Side-chain preferences of a nanobody against a PqqD family protein

The site on this PqqD family protein poses a mixed chemical problem. It spans both strand and helix, and it places aromatic and aliphatic side chains among acidic and other polar ones. Covering nonpolar surface is generally favorable, but any polar group that loses its water in the process needs a new partner.

Target sequence: MVSDPATIYPIRSEHVTWKALDGESVLLHLETGVYFSLNETGTAAWELFDGATPLAAVGEAICARFNVSAEQVRQDLFELTQTLQEEGLVEIHEDPATPPGTDRS

Starting nanobody (VHH) sequence: QVQLVESGGGLVQPGGSLRLSCVASGFPEKLITRVDMGWFRQAPGKEREGLSLIEMETGAVTSYSDSVKGRFTISRDNAKNTVYLQMNSLKPEDTAVYYCVAIVSNKNLSALYWGQGTQVTVSS

Computed backbone of the complex, before any changes:
Amino acid sequence: MVSDPATIYPIRSEHVTWKALDGESVLLHLETGVYFSLNETGTAAWELFDGATPLAAVGEAICARFNVSAEQVRQDLFELTQTLQEEGLVEIHEDPATPPGTDRS
Amino acid sequence: QVQLVESGGGLVQPGGSLRLSCVASGFPEKLITRVDMGWFRQAPGKEREGLSLIEMETGAVTSYSDSVKGRFTISRDNAKNTVYLQMNSLKPEDTAVYYCVAIVSNKNLSALYWGQGTQVTVSS
Repeated sequence: MVSDPATIYPIRSEHVTWKALDGESVLLHLETGVYFSLNETGTAAWELFDGATPLAAVGEAICARFNVSAEQVRQDLFELTQTLQEEGLVEIHEDPATPPGTDRS
Repeated sequence: QVQLVESGGGLVQPGGSLRLSCVASGFPEKLITRVDMGWFRQAPGKEREGLSLIEMETGAVTSYSDSVKGRFTISRDNAKNTVYLQMNSLKPEDTAVYYCVAIVSNKNLSALYWGQGTQVTVSS
């Protein structure tokens, strides 16, 4: 494991359109034309990839929702995010999205 | 990334045969648990029709579309990342662009890739 899941923040790519159905999802990468599907667990994670939720918190939500071990979720989630990044479906940021009104002008 | 290249299409008379090939390259090396390959076709003015899929590791084949069952046979050479479609007893209604597809899966994510297609024309 190369990165601390408390310090990385996945965000869905703006170049991807997607639709959830019955807890699963279909994704289309608009630049490559490749279709992807996510199962129920992957969809739940994908829906939390908003750039403001660290991967560790995504993992906690998955554990709570699907009653699976924290160790298995951590491993699966790292593998999923790596694959999604390689396919251009998410971006990985090391800082959270900056909230409105933060001292930067 | 993943590329699928079809070959073997062309013009053939009714009752004839053709064998299509599709070579895959560029599969991710990590996190792959399953690869299925197979064939779809699209005739002019019609929606895309799935023909059959084969699991590359095991050779397990799905049901065939009713329109081709008994006439078409899917097979693979996993060492060459190649899938084949043997088409026998061809009919004019088999005229279509034939697309190779690959479904590359891991535990939570599946990706569907398409080839560029190869034209098959069956005419007297």

Every structure and every effect on binding described here comes from computation, with none measured. Residues are numbered sequentially along each chain, without an antibody numbering scheme. Each round makes one change to the baseline, the best design so far, and is judged against it.

1. N106Q, in the binder's CDR3, leaves predicted affinity about where it was. Glutamine keeps the amide and extends it by one methylene. Neither version of the nanobody can be placed reliably on the target, so there are no contacts to compare, and the starting design remains the baseline.

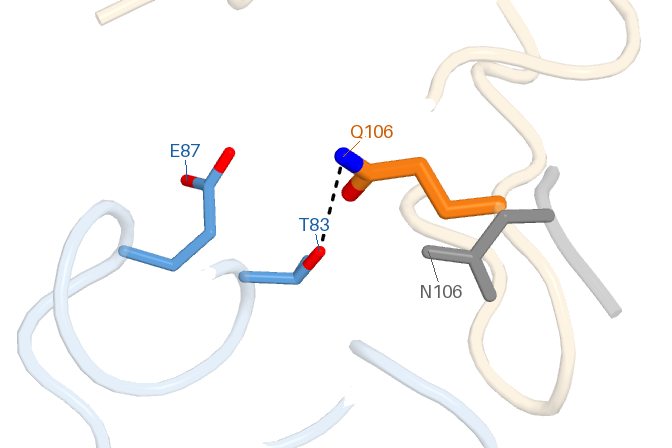
N106Q with target T83 and E87; in the close-ups, the old side chain is gray, the new one orange and target residues blue. Each close-up shows one of several predicted models, with close polar atoms joined by dashes; only those that persist from model to model count as bonds in the text.

2. With Y113S, also in CDR3, the nanobody is predicted to bind more weakly. A large aromatic side chain gives way to a small hydroxyl-bearing one, but the binding geometry is uncertain both before and after, so the loss cannot be traced to a contact. Tyrosine stays.

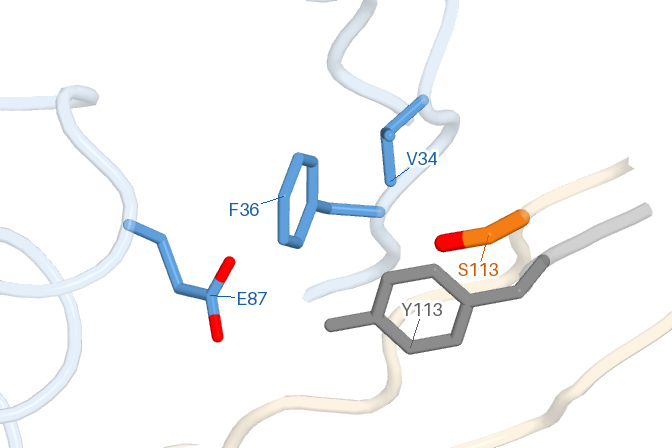
Y113S with target V34, F36 and E87.

3. E29W, in CDR1, makes the modelled interaction far stronger. The glutamate version has no dependable placement, whereas the tryptophan rests against T83 on a target helix and forms a hydrogen bond to target E87. Plausibly, the change removes a negative charge from an acidic neighborhood while supplying a broad ring and an NH donor. W29 enters the baseline.

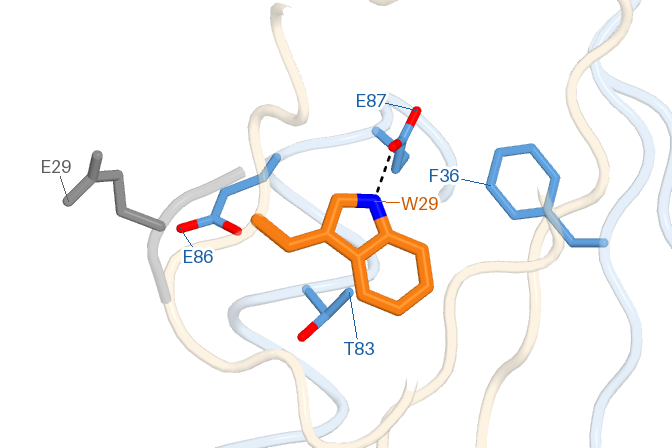
E29W with target F36, T83, E86 and E87, the old binder laid onto the new pose.

4. Predicted affinity is lower with A111R in CDR3. Alanine touches target F36; arginine keeps that contact, reaches V34 and forms a salt bridge with E87. However, binder Y113 loses its contact with V34 and its hydrogen bond to E87, and binder K30 leaves target Q82. The long side chain seems to displace more useful interactions than it supplies, and alanine is retained.

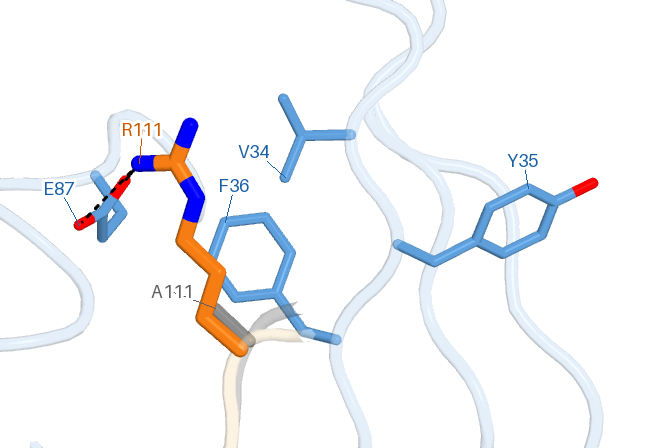
A111R with target V34, Y35, F36 and E87.

5. K30G, in CDR1, has no appreciable effect on predicted binding. Lysine lies against target Q82, while glycine makes no lasting contact, and the hydrogen bond from binder N106 to target T83 also disappears. These interactions apparently contribute little, or their loss is offset. The baseline keeps K30.

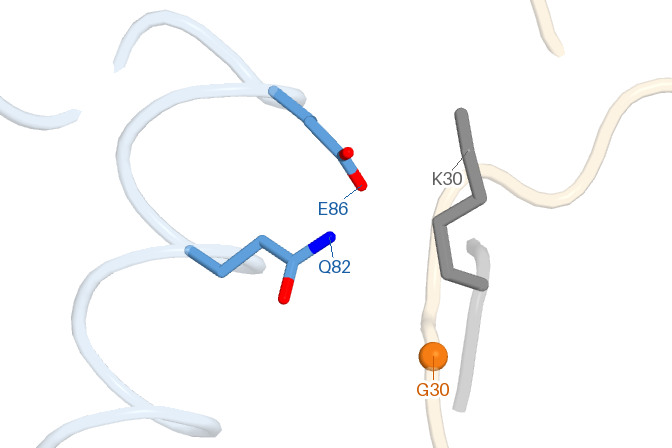
K30G with target Q82 and E86.

6. The CDR1 change L31Y is predicted to boost binding. Both side chains lie against E79 on the target helix, and binder K30 loses its contact with target Q82. A ring bearing a hydroxyl may suit this polar surface better than a purely aliphatic group, although the contacts alone do not explain the gain. Y31 is carried forward.

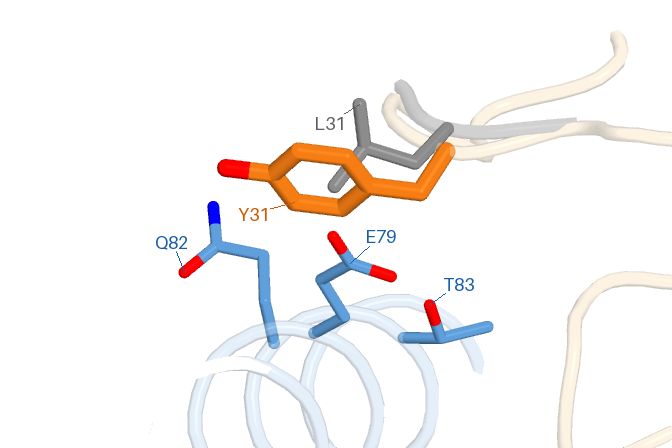
L31Y with target E79, Q82 and T83.

7. A111H makes the nanobody far less likely to bind, by the model. Alanine sits against target F36, but with histidine at this CDR3 position the complex no longer has a reliable geometry. Together with the arginine result, this suggests that the close approach to the target strand calls for a small side chain. The change is dropped.

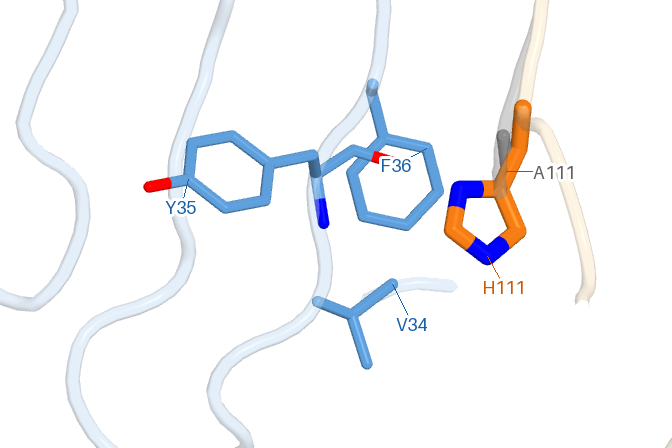
A111H with target V34, Y35 and F36.

8. With P28T in CDR1, predicted affinity is higher. Proline only grazes target E86 and E87, and threonine only grazes E86, so direct contacts offer no explanation. Removing the backbone constraint of proline might help the loop position the adjacent W29. T28 joins the baseline.

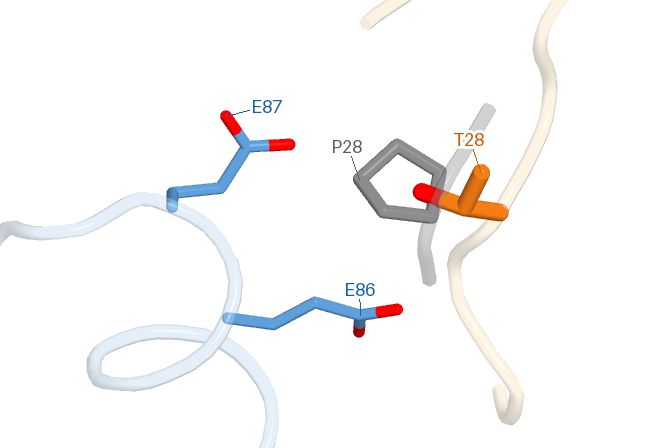
P28T with target E86 and E87.

9. N108R, in CDR3, is predicted to diminish binding sharply. Asparagine lies against target N39 and hydrogen-bonds to it through both backbone and side chain. Arginine loses the side-chain bond but spreads over target T41, G42, D76 and L80, with a hydrogen bond to T41 and a salt bridge to D76. These added contacts do not account for the loss; one possibility is the cost of partly burying another positive charge beside binder K107. Asparagine stays.

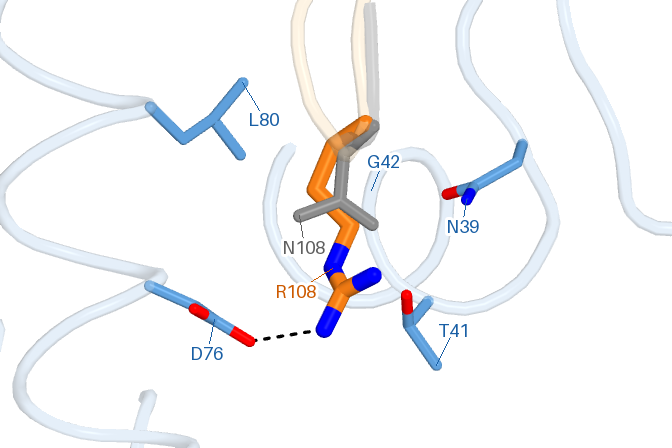
N108R with target N39, T41, G42, D76 and L80.

10. The modelled interaction gets much weaker with W29H. Like tryptophan, histidine lies against target T83 and E87 and hydrogen-bonds to E87. Because the partners are unchanged, the difference may lie in the smaller, more polar ring, and the hydrogen bond alone appears insufficient. The baseline keeps W29.

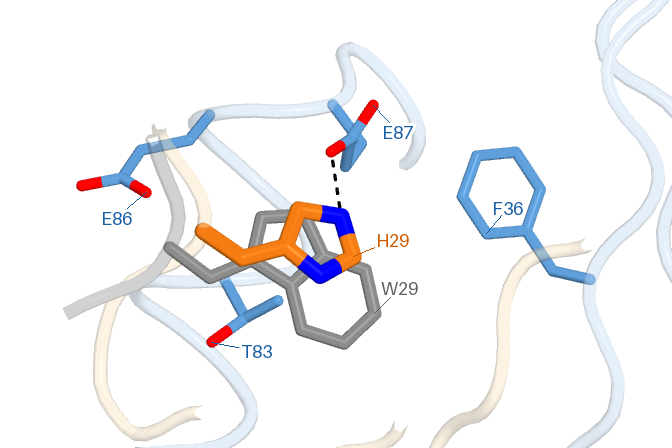
W29H with target F36, T83, E86 and E87.

11. L112V, in CDR3, is predicted to bind about as tightly as the baseline. Either residue forms a main-chain hydrogen bond with Y35 of the target strand. Pairing between backbones does not directly involve the side chain, which probably explains the tolerance. Leucine is retained.

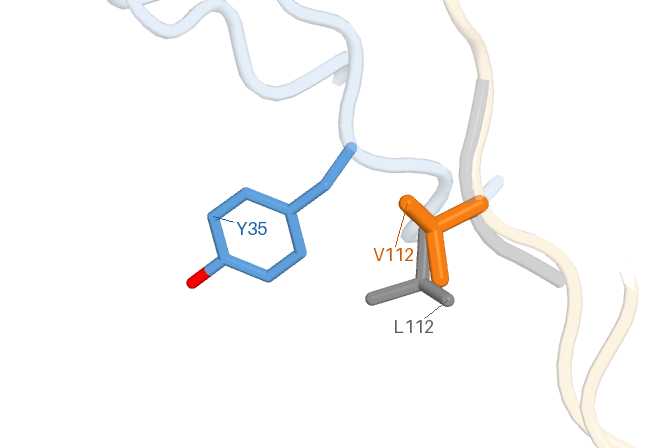
L112V with target Y35.

12. Predicted affinity is far lower with W29Y. Tyrosine still covers target T83 and E87 but lacks the hydrogen bond to E87. Since histidine keeps that bond and also fares poorly, the likely preference is for the particular breadth and shape of the indole together with its donor. The change is set aside.

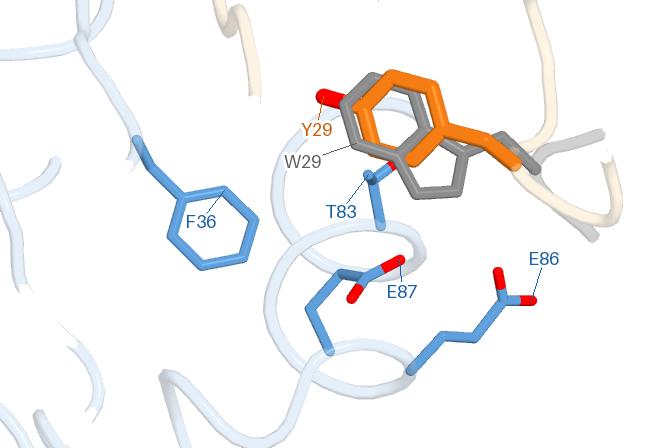
W29Y with target F36, T83, E86 and E87.

13. The W29T variant is predicted to bind more weakly. Threonine merely brushes target T83 and E86, giving up the close fit of tryptophan and its hydrogen bond to E87. This is consistent with a preference for the indole, though the contacts do not explain why threonine costs less than histidine or tyrosine. Tryptophan again stays.

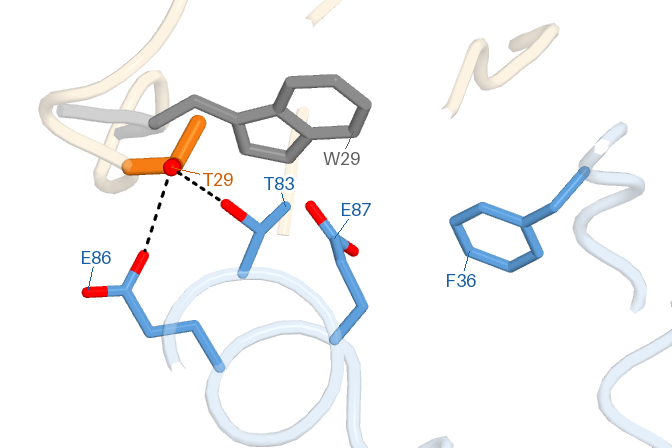
W29T with target F36, T83, E86 and E87.

14. N108Y leaves the modelled interaction essentially as strong as before. Tyrosine preserves the backbone bond to target N39, trades the side-chain bond for one to D76, and extends over T41, G42 and L80. Arginine covers the same residues, so its penalty more plausibly reflects charge than bulk or the missing N39 bond. The wider footprint brings no net gain, and N108 remains.

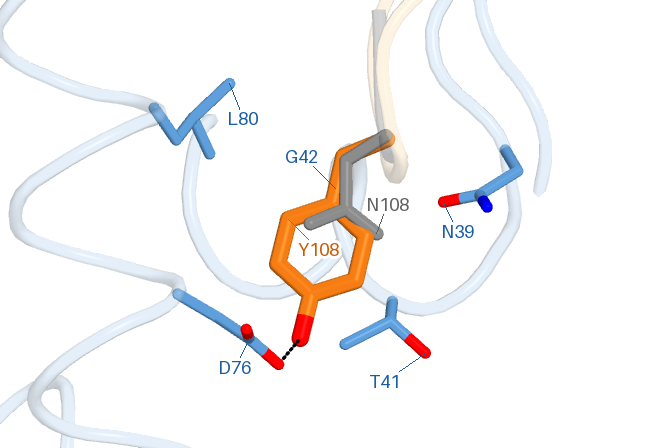
N108Y with target N39, T41, G42, D76 and L80.

15. With L109I in CDR3, the nanobody is predicted to bind more tightly. Leucine occupies a largely hydrophobic patch between strand and helix, formed by target F36, L38, T83 and L84. Isoleucine keeps these contacts and also reaches L80. As the two residues are isomers, the gain probably comes from a better match of shape. I109 is carried forward.

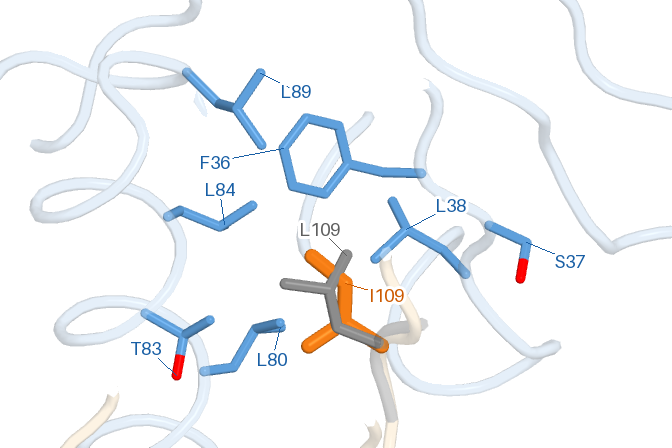
L109I with target F36, S37, L38, L80, T83, L84 and L89.

16. Y113W, in CDR3, lowers predicted affinity. Tyrosine lies against target V34 and hydrogen-bonds to E87, whereas tryptophan keeps only the V34 contact. Binder W29 gains a contact with target F36, but this apparently does not make up for losing a well-placed hydroxyl. Y113 is kept.

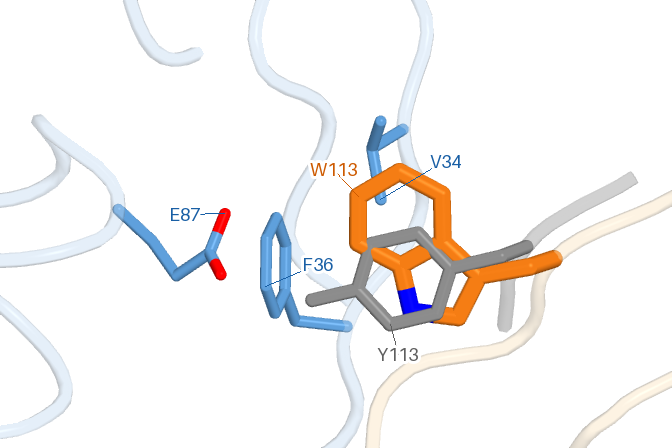
Y113W with target V34, F36 and E87.

The best design of the series carries P28T/E29W/L31Y/L109I. Its predicted affinity is far higher than that of the start, and its interface is modelled with confidence.

Final sequence: QVQLVESGGGLVQPGGSLRLSCVASGFTWKYITRVDMGWFRQAPGKEREGLSLIEMETGAVTSYSDSVKGRFTISRDNAKNTVYLQMNSLKPEDTAVYYCVAIVSNKNISALYWGQGTQVTVSS

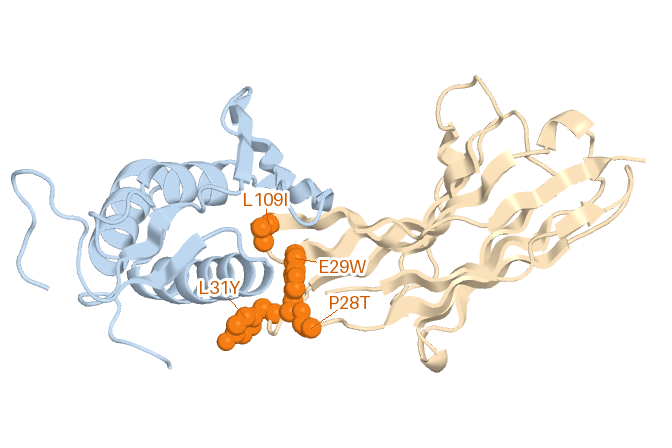
The whole final complex, with the target pale blue, the binder pale orange and side chains that differ from the start as orange spheres.

Against this target, the predictions favor a CDR3 that runs along the strand and its adjoining loop, with the backbones of binder N108, S110 and L112 bonded to target N39, S37 and Y35, respectively. Between these anchors, position 109 is best served by a branched hydrophobic residue, isoleucine ahead of leucine, and position 111 by a small one, alanine, against target F36. Tyrosine is preferred at 113, where it offers a ring to target V34 and a hydrogen bond to E87. In the final model, binder N106 also hydrogen-bonds to target T83, and binder K107 forms a salt bridge with target D76, although no round tests K107.

On the helix, the predictions strongly favor tryptophan at binder position 29, covering target T83 and bonding to E87. Tyrosine at 31, against target E79 and Q82, and threonine at 28 help for less certain reasons. Glycine at 30, tyrosine at 108 and valine at 112 are tolerated without benefit. The changes to avoid are smaller substitutes for W29, bulky residues at 111, arginine at 108, and serine or tryptophan at 113. An acidic surface is not in itself a reason to add positive charge: both arginines tried form salt bridges, and both are predicted to weaken binding.